# Reshaping a nanobody against a CHRD domain-containing protein

The surface covered by this nanobody consisted largely of two loops, each with a glycine followed by a proline, along with nearby leucines and histidines. It belonged to the target, a CHRD domain-containing protein from Bacteroidota, whose sequence here may represent a single domain.

Target sequence: MHTQTADAKGQSRTYTAHLSGDEEVPAVPTNATGQAIFHLSKDGTSISYKLIVANIGSVRFGHLHLAPRGANGPVVVDLVGRTEPSPQGVIAEGVITSASLRGPLLGQPISALLAALEAGNIYTNVHSDEYPGGEIRGQVR

Starting nanobody: QLQLVESGGGLVQAGGSMRLSCAASRNIINYEMGWHRQAPGKQRELVAKIWGPYTGYADSVKGRFTISRDNTKNTVYLQMNSLKVEDTAVYYCAAEDTVTYDTYWGQGTQVTVSS

Folding the sequences together gives this model.
């Protein structure tokens, strides 16, 4: 299980989230799980990601949201739209740039997303047909 | 039910300034607040968003417009400086509930920028 890796200046380059129903607000009784892995580019202008799920009946959306653990907040990045039914494994891979930011991060550089992330204010959420507000969730750290 | 009422629009010369207000019928702490606009013959577009201390702006207004709020007055503001003719539009206040994701809209206020 990865938490973070840091460069020689102590700045992290890799971030992860472990997604479960009990991290939802309010908690969701589900056996679904997920993992999101994020890697900051060397020049600091983009973040590559991989979003992984298991035991989930549907995926409507996968997002990054802005709020601390225990609170709900607005969407700031779209990671994936509707998938095939009952997906398993990697459901999205992509790259986040400043152009990907929306909501209260619209028009901001990637460093603003990173600052919010470092403050504990970014979570990954996967929305399903059964739980349109979110089925599995985890803070990115 | 959240109700939103915009005010402050009108006619202004290019290069001028104007401040819009959006009064909410109740506490806005749990809402992502924003301003959108719709020019004649065009689709409604996002102008600015605010959530807690975080603000975001469309590229077309960045550096000229500032969104702010006063939670004690349940009011959101849009300060518009260096106005251009292309800023002419109906401006709508919007609120998105961060728990339910329901969106609420005001009725709009006209801003007309003359050259």
């Amino acid at each position: 299980m990865h938490t973070q890796t840091a460069d020689a200046k102590g700045q992290s380059r890799t971030y992860t989230a472990h997604l479960s129903g009990d991290e939802e607000v309010p908690a969701v009784p589900t056996n679904a799980t997920g993992q999101a892995i994020f890697h900051l580019s060397k020049d600091g202008t983009s973040i590559s990601y991989k979003l992984i799920v298991a035991n989930i009946g549907s995926v409507r959306f996968g997002h990054l949201h802005l709020a601390p653990r225990g609170a709900n907040g607005p969407v700031v990045v779209d990671l994936v739209g509707r998938t095939e039914p009952s997906p398993q494994g990697v459901i999205a891979e992509g790259v986040i740039t400043s152009a990907s930011l929306r909501g209260p991060l619209l028009g901001q550089p990637i460093s603003a997303l990173l600052a919010a992330l470092e403050a504990g204010n970014i979570y990954t959420n996967v929305h399903s047909d059964e739980y349109p507000g979110g089925e599995i969730r985890g803070q990115v750290r | 039910q959240l109700q939103l009422v915009e005010s402050g629009g009108g006619l202004v010369q290019a290069g001028g300034s104007m401040r819009l207000s959006c009064a909410a019928s109740r506490n806005i702490i749990n809402y992502e607040m924003g301003w959108h606009r719709q020019a004649p013959g065009k689709q409604r577009e996002l102008v600015a968003k605010i959530w807690g201390p975080y603000t975001g702006y469309a590229d077309s207004v960045k550096g000229r417009f500032t969104i702010s709020r006063d939670n004690t007055k349940n009011t959101v503001y849009l300060q518009m400086n260096s106005l251009k003719v292309e800023d002419t539009a109906v401006y709508y206040c919007a609120a998105e509930d961060t728990v339910t994701y329901d969106t609420y809209w005001g009725q709009g206020t006209q801003v007309t920028v003359s050259s």

None of these binders was made or assayed, so all structures and outcomes were computed predictions. Numbering runs sequentially along each chain, without an antibody scheme. Every replacement was made in the binder, and each design was compared with the template, meaning the best design up to that point.

## Y54I and Y57T

Replacing two CDR2 tyrosines, through Y54I and Y57T, gave a design that ranked far worse than the starting nanobody. Binder Y54 had rested against target L66 and A116 and hydrogen-bonded to N121, while Y57 had shared a backbone hydrogen bond with target L106. The new complex could not be modelled reliably, leaving the cause uncertain.

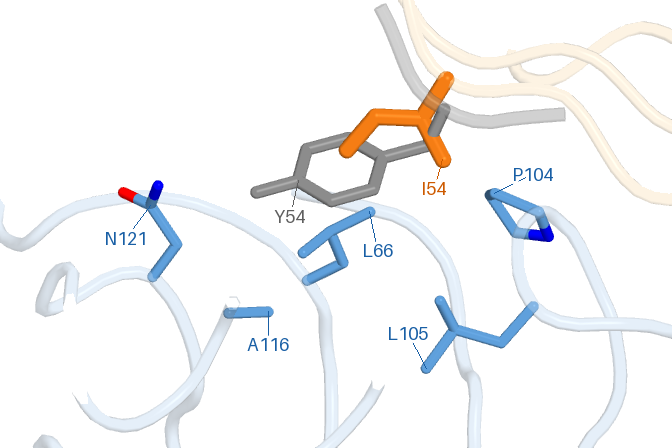
Y54I beside target L66, A116 and N121, with the old side chain gray, the new one orange and target residues blue. Only one of the repeated predictions is pictured each time, with dashes for its possible hydrogen bonds; the text counts only contacts that most of the models share.

## T98V

T98V, in CDR3, came out ahead in the prediction and became the template. Threonine had hydrogen-bonded to the backbone of target N72 and touched G73 and P74. Valine, similar in shape but with a methyl in place of the hydroxyl, lay against all three. A nonpolar fit apparently mattered more on this loop than the hydrogen bond.

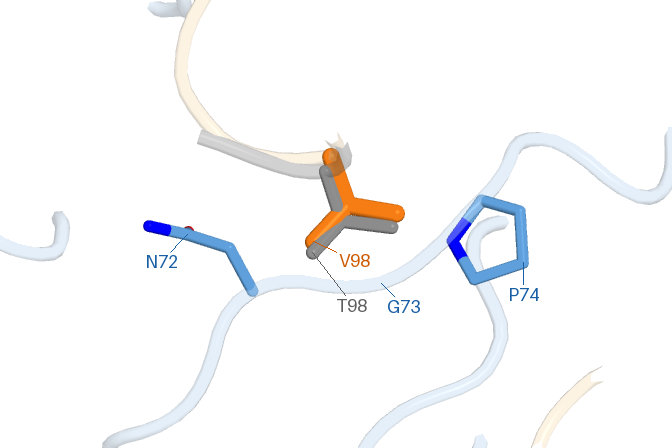
T98V beside target N72, G73 and P74.

## E32L and V98L

With E32L and V98L, the design ranked worse and was set aside. In CDR1, leucine kept the glutamate's contact with target P74 and added P104. Binder L98 still met target G73 and P74 but lost N72. The longer side chain may have fitted that loop less well, although the two effects were not separated.

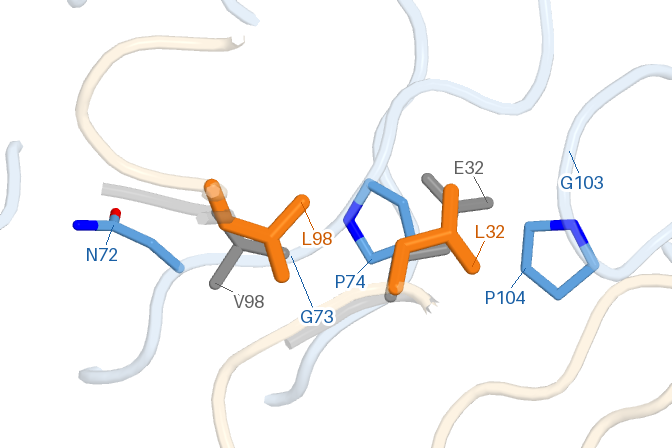
V98L and E32L with target N72, P74 and P104.

## E32D and K49L

The pair E32D and K49L fell far behind the template in the prediction. Binder E32 had touched target P74, and K49 had touched target G103. One replacement shortened an acidic side chain and the other removed a positive charge, but no dependable binding arrangement emerged to show which mattered.

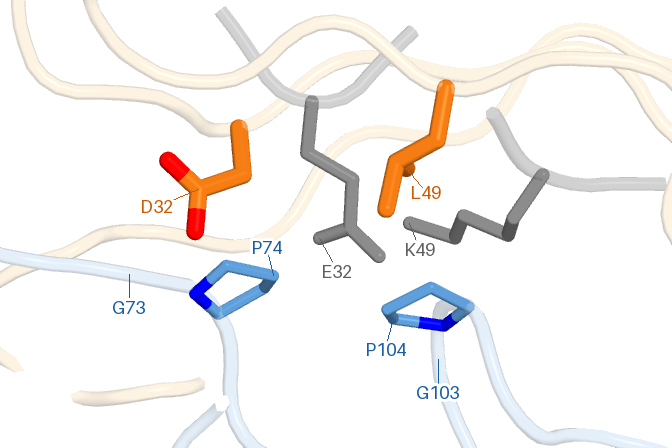
E32D and K49L near target P74 and G103.

## E32L and Y57F

Combining E32L with Y57F produced a design predicted to bind more tightly, and both were kept. Binder L32 again reached target P104 as well as P74, plausibly suiting their nonpolar rings better than a charged glutamate. F57 retained the backbone hydrogen bond to target L106, which needed no tyrosine hydroxyl, and binder V99 gained contact with target N72. The result cast suspicion on V98L in the earlier pairing, without proving that E32L helped alone.

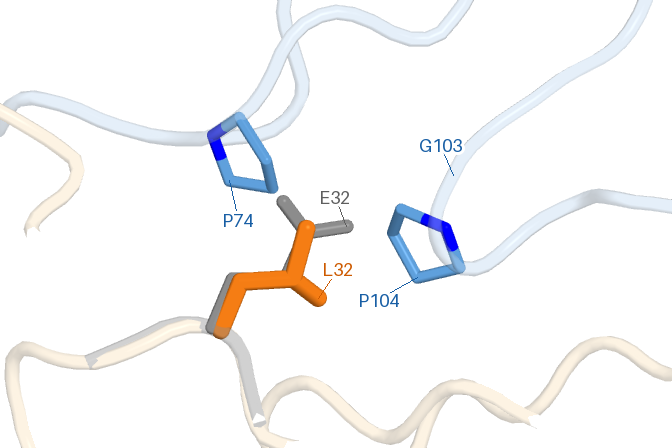
E32L beside target P74, G103 and P104.

## K49M, W51I and F57I

K49M, W51I and F57I together ranked far worse. Binder M49 still touched target G103, and I57 kept the backbone bond to target L106. The clearest change was at position 51, where tryptophan had covered target L66, G73, P74 and P104 and hydrogen-bonded to the L66 backbone. Isoleucine reached only the prolines, so losing the broad ring probably contributed.

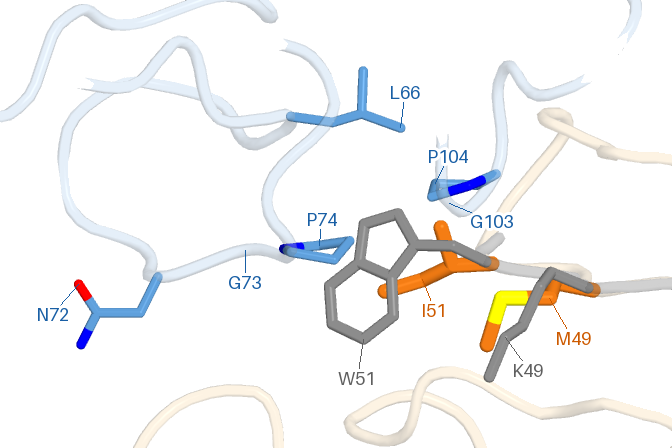
W51I and K49M with target L66, P74, G103 and P104.

## N30G, G56V and Y101L

The design carrying N30G, G56V and Y101L ranked better and took over as the template. Binder position 30 had no persistent target contact before or after. V56 exchanged glycine's backbone hydrogen bond with target P104 for packing against P104 and L106. L101 settled on target H127, where tyrosine had only grazed H65 and H127.

Elsewhere, binder Y54 gained target P104 and L105, while binder L46, K49 and W51 lost their packing against target L106, G103 and L66, respectively. The new nonpolar contacts may have outweighed these losses, but no single replacement could be credited.

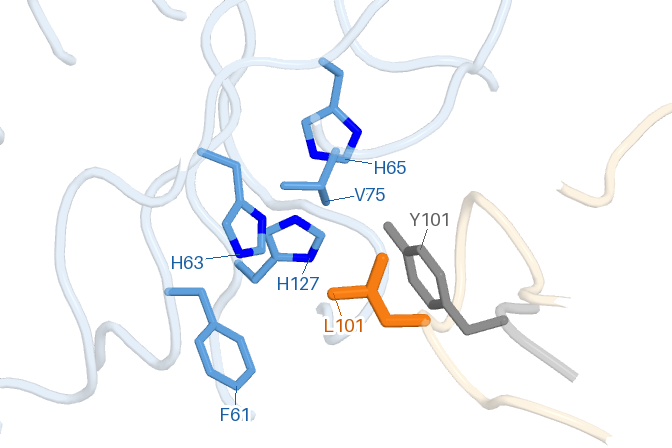
Y101L near target H63, H65 and H127.

## L32I, Y54W and L101I

Much weaker binding was predicted for L32I, Y54W and L101I. In the template, L32 had met target P74 and P104, Y54 had met target L66, P104 and L105, and L101 had met target H127. Altered branching or the larger ring might have spoiled these fits, but the new model was too uncertain to tell.

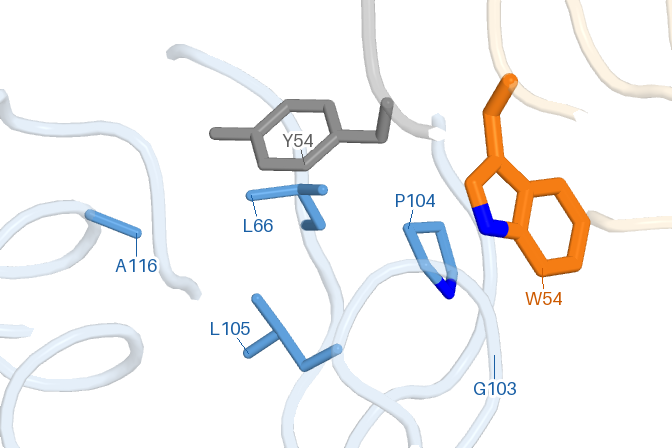
Y54W beside target L66, P104 and L105.

## V56W

On its own, V56W ranked far worse. Valine had touched both target P104 and L106, whereas tryptophan kept only L106. A much larger side chain thus reached less of the loop, suggesting that this site suited something compact.

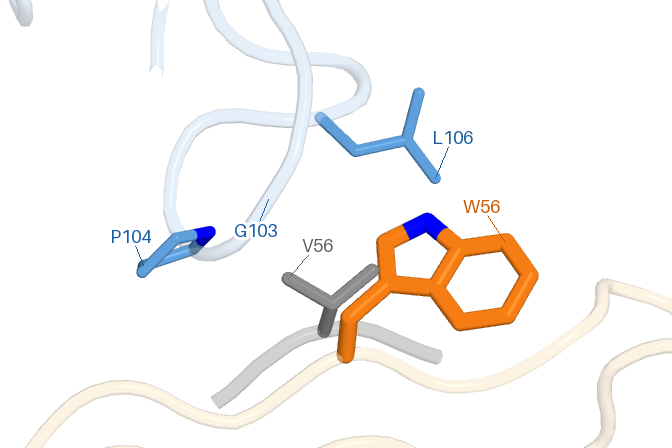
V56W with target G103, P104 and L106.

## V98M

V98M came out far behind in the prediction. Valine had lain along target N72, G73 and P74, and with methionine the binder could not be placed with confidence. Both residues are nonpolar, so valine's short, branched shape seemed to matter beyond hydrophobicity alone.

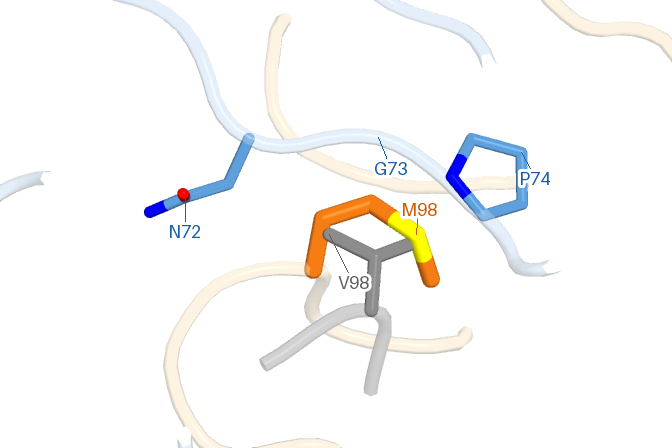
V98M near target N72, G73 and P74.

## L32F and Y54F

Introducing two phenylalanines, L32F and Y54F, led to a far worse ranking. Binder F32 added target G103 to the two prolines, while F54 kept target L66 and P104 but lost L105. Binder V99 and L101 gained target G133 and V75, respectively, yet W51 lost target P104 and V56 lost both P104 and L106. The added contacts apparently did not make up for this disturbed loop packing.

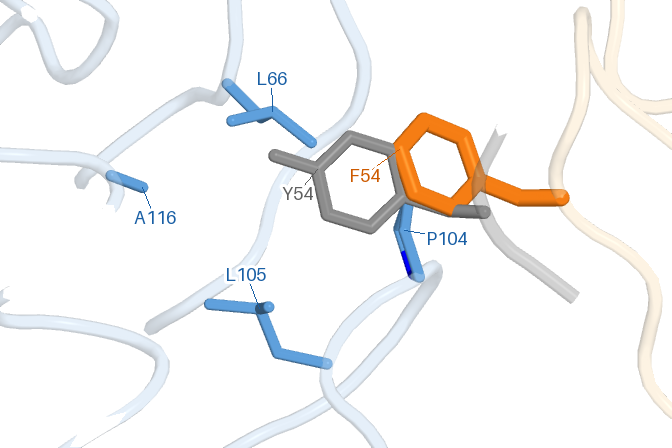
Y54F beside target L66, P104 and L105.

## W51F, V56H and V98H

A design with W51F, V56H and V98H was predicted to bind much more weakly. Binder F51 lost target G73, H56 lost target P104 despite gaining a hydrogen bond to the L106 backbone, and H98 lost target P74. Binder L32 picked up target G103, while L101 left target H127. The smaller ring and the polar histidines may each have matched the glycine and proline surfaces poorly.

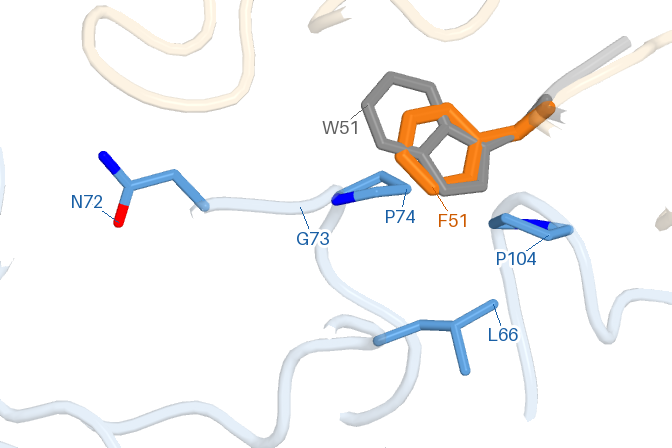
W51F with target G73, P74 and P104.

## V56W and V98T

Pairing V56W with V98T ranked far worse than the template. Binder W56 touched target L106 and hydrogen-bonded to its backbone but lost P104. T98 kept target G73 and P74 without N72. Since V56W had already done badly alone, the threonine's share remained unclear.

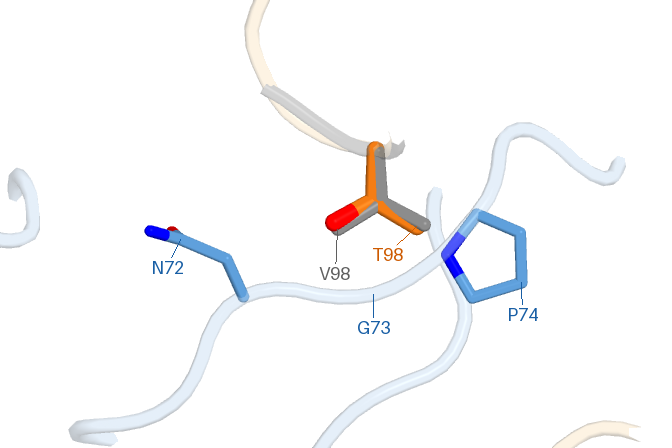
V98T beside target N72, G73 and P74.

## V98A

The prediction put V98A behind the template. Of valine's contacts with target N72, G73 and P74, alanine preserved only G73. Its single methyl group was probably too small to span the loop.

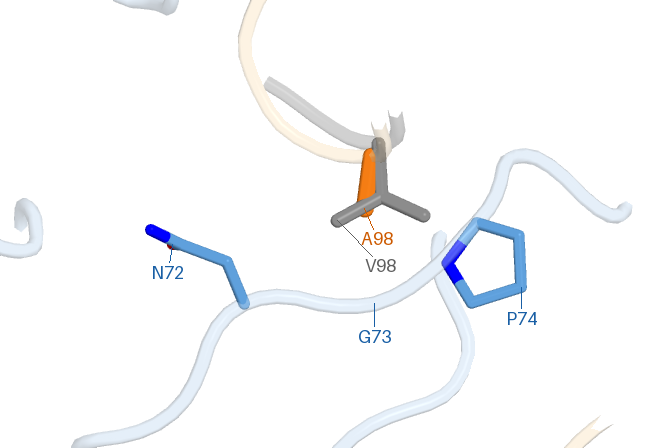
V98A with target N72, G73 and P74.

## L32E, F57Y and V98T

Restoring three starting residues through L32E, F57Y and V98T ranked far worse. Binder E32 touched target G103 as well as both prolines, T98 lost target N72, and neither residue at position 57 held a lasting target contact. These modest changes did not readily explain so large a drop, although placing polar groups against nonpolar rings may have been costly.

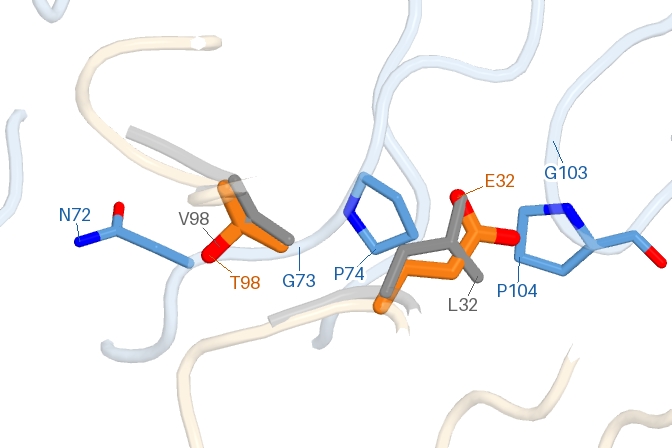
V98T and L32E near target N72, P74, G103 and P104.

## K49H, W51S and V56M

K49H, W51S and V56M left the design far behind in the prediction. Binder K49 had merely brushed target G103, but W51 had covered target G73, P74 and P104, and V56 had met target P104 and L106. No trustworthy complex emerged. Removing the tryptophan ring was a plausible cause, though it was not isolated.

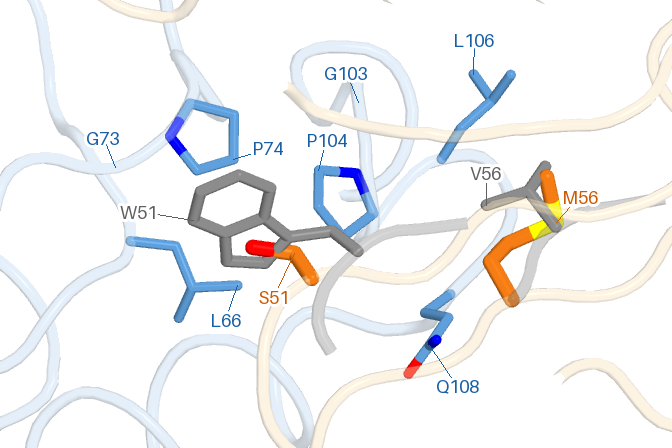
W51S and V56M with target G73, P74, P104 and L106.

## Y54P

Y54P was predicted to bind more weakly and was not kept. Tyrosine had rested on target L66, P104 and L105, whereas proline only skimmed P104. The shorter reach probably cost useful packing, and proline may also have constrained the CDR2 backbone.

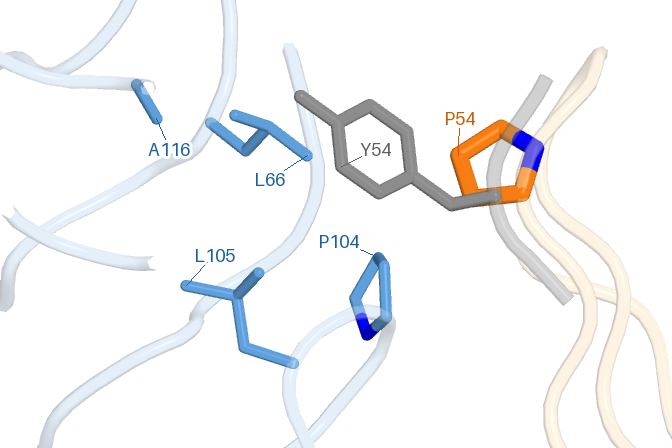
Y54P beside target L66, P104 and L105.

## The resulting design and what the predictions favored

The best design overall carried N30G, E32L, G56V, Y57F, T98V and Y101L. It ranked far better than the starting nanobody, and its interface was modelled with confidence.

Final nanobody: QLQLVESGGGLVQAGGSMRLSCAASRNIIGYLMGWHRQAPGKQRELVAKIWGPYTVFADSVKGRFTISRDNTKNTVYLQMNSLKVEDTAVYYCAAEDVVTLDTYWGQGTQVTVSS

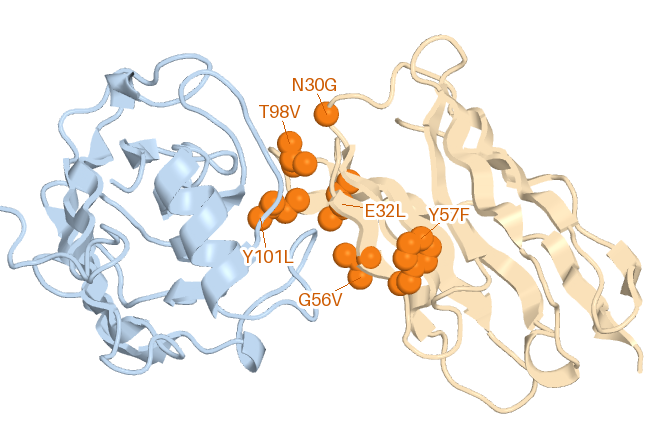
The whole final complex, with the target pale blue, the binder pale orange and side chains that differ from the start as orange spheres.

The predictions favored closely fitted, largely nonpolar side chains around target P74 and P104. Binder L32 and W51 each bridged those prolines, while Y54 extended the coverage from target P104 to L66 and L105. Binder V56 met target P104 and L106, and V98 followed the target loop from N72 to P74. Binder V99 on target N72 and L101 on target H127 completed the interface.

Single replacements gave the firmest lessons. Position 98 favored valine over polar threonine, smaller alanine and longer methionine, position 56 favored compact valine over tryptophan, and position 54 favored tyrosine over proline. Support for leucine at 32 and 101 and a broad tryptophan ring at 51 came only from combined replacements. On this surface, the predictions argued against adding bulk for its own sake, trimming side chains that spanned several target residues, or giving up proline packing for a hydrogen bond.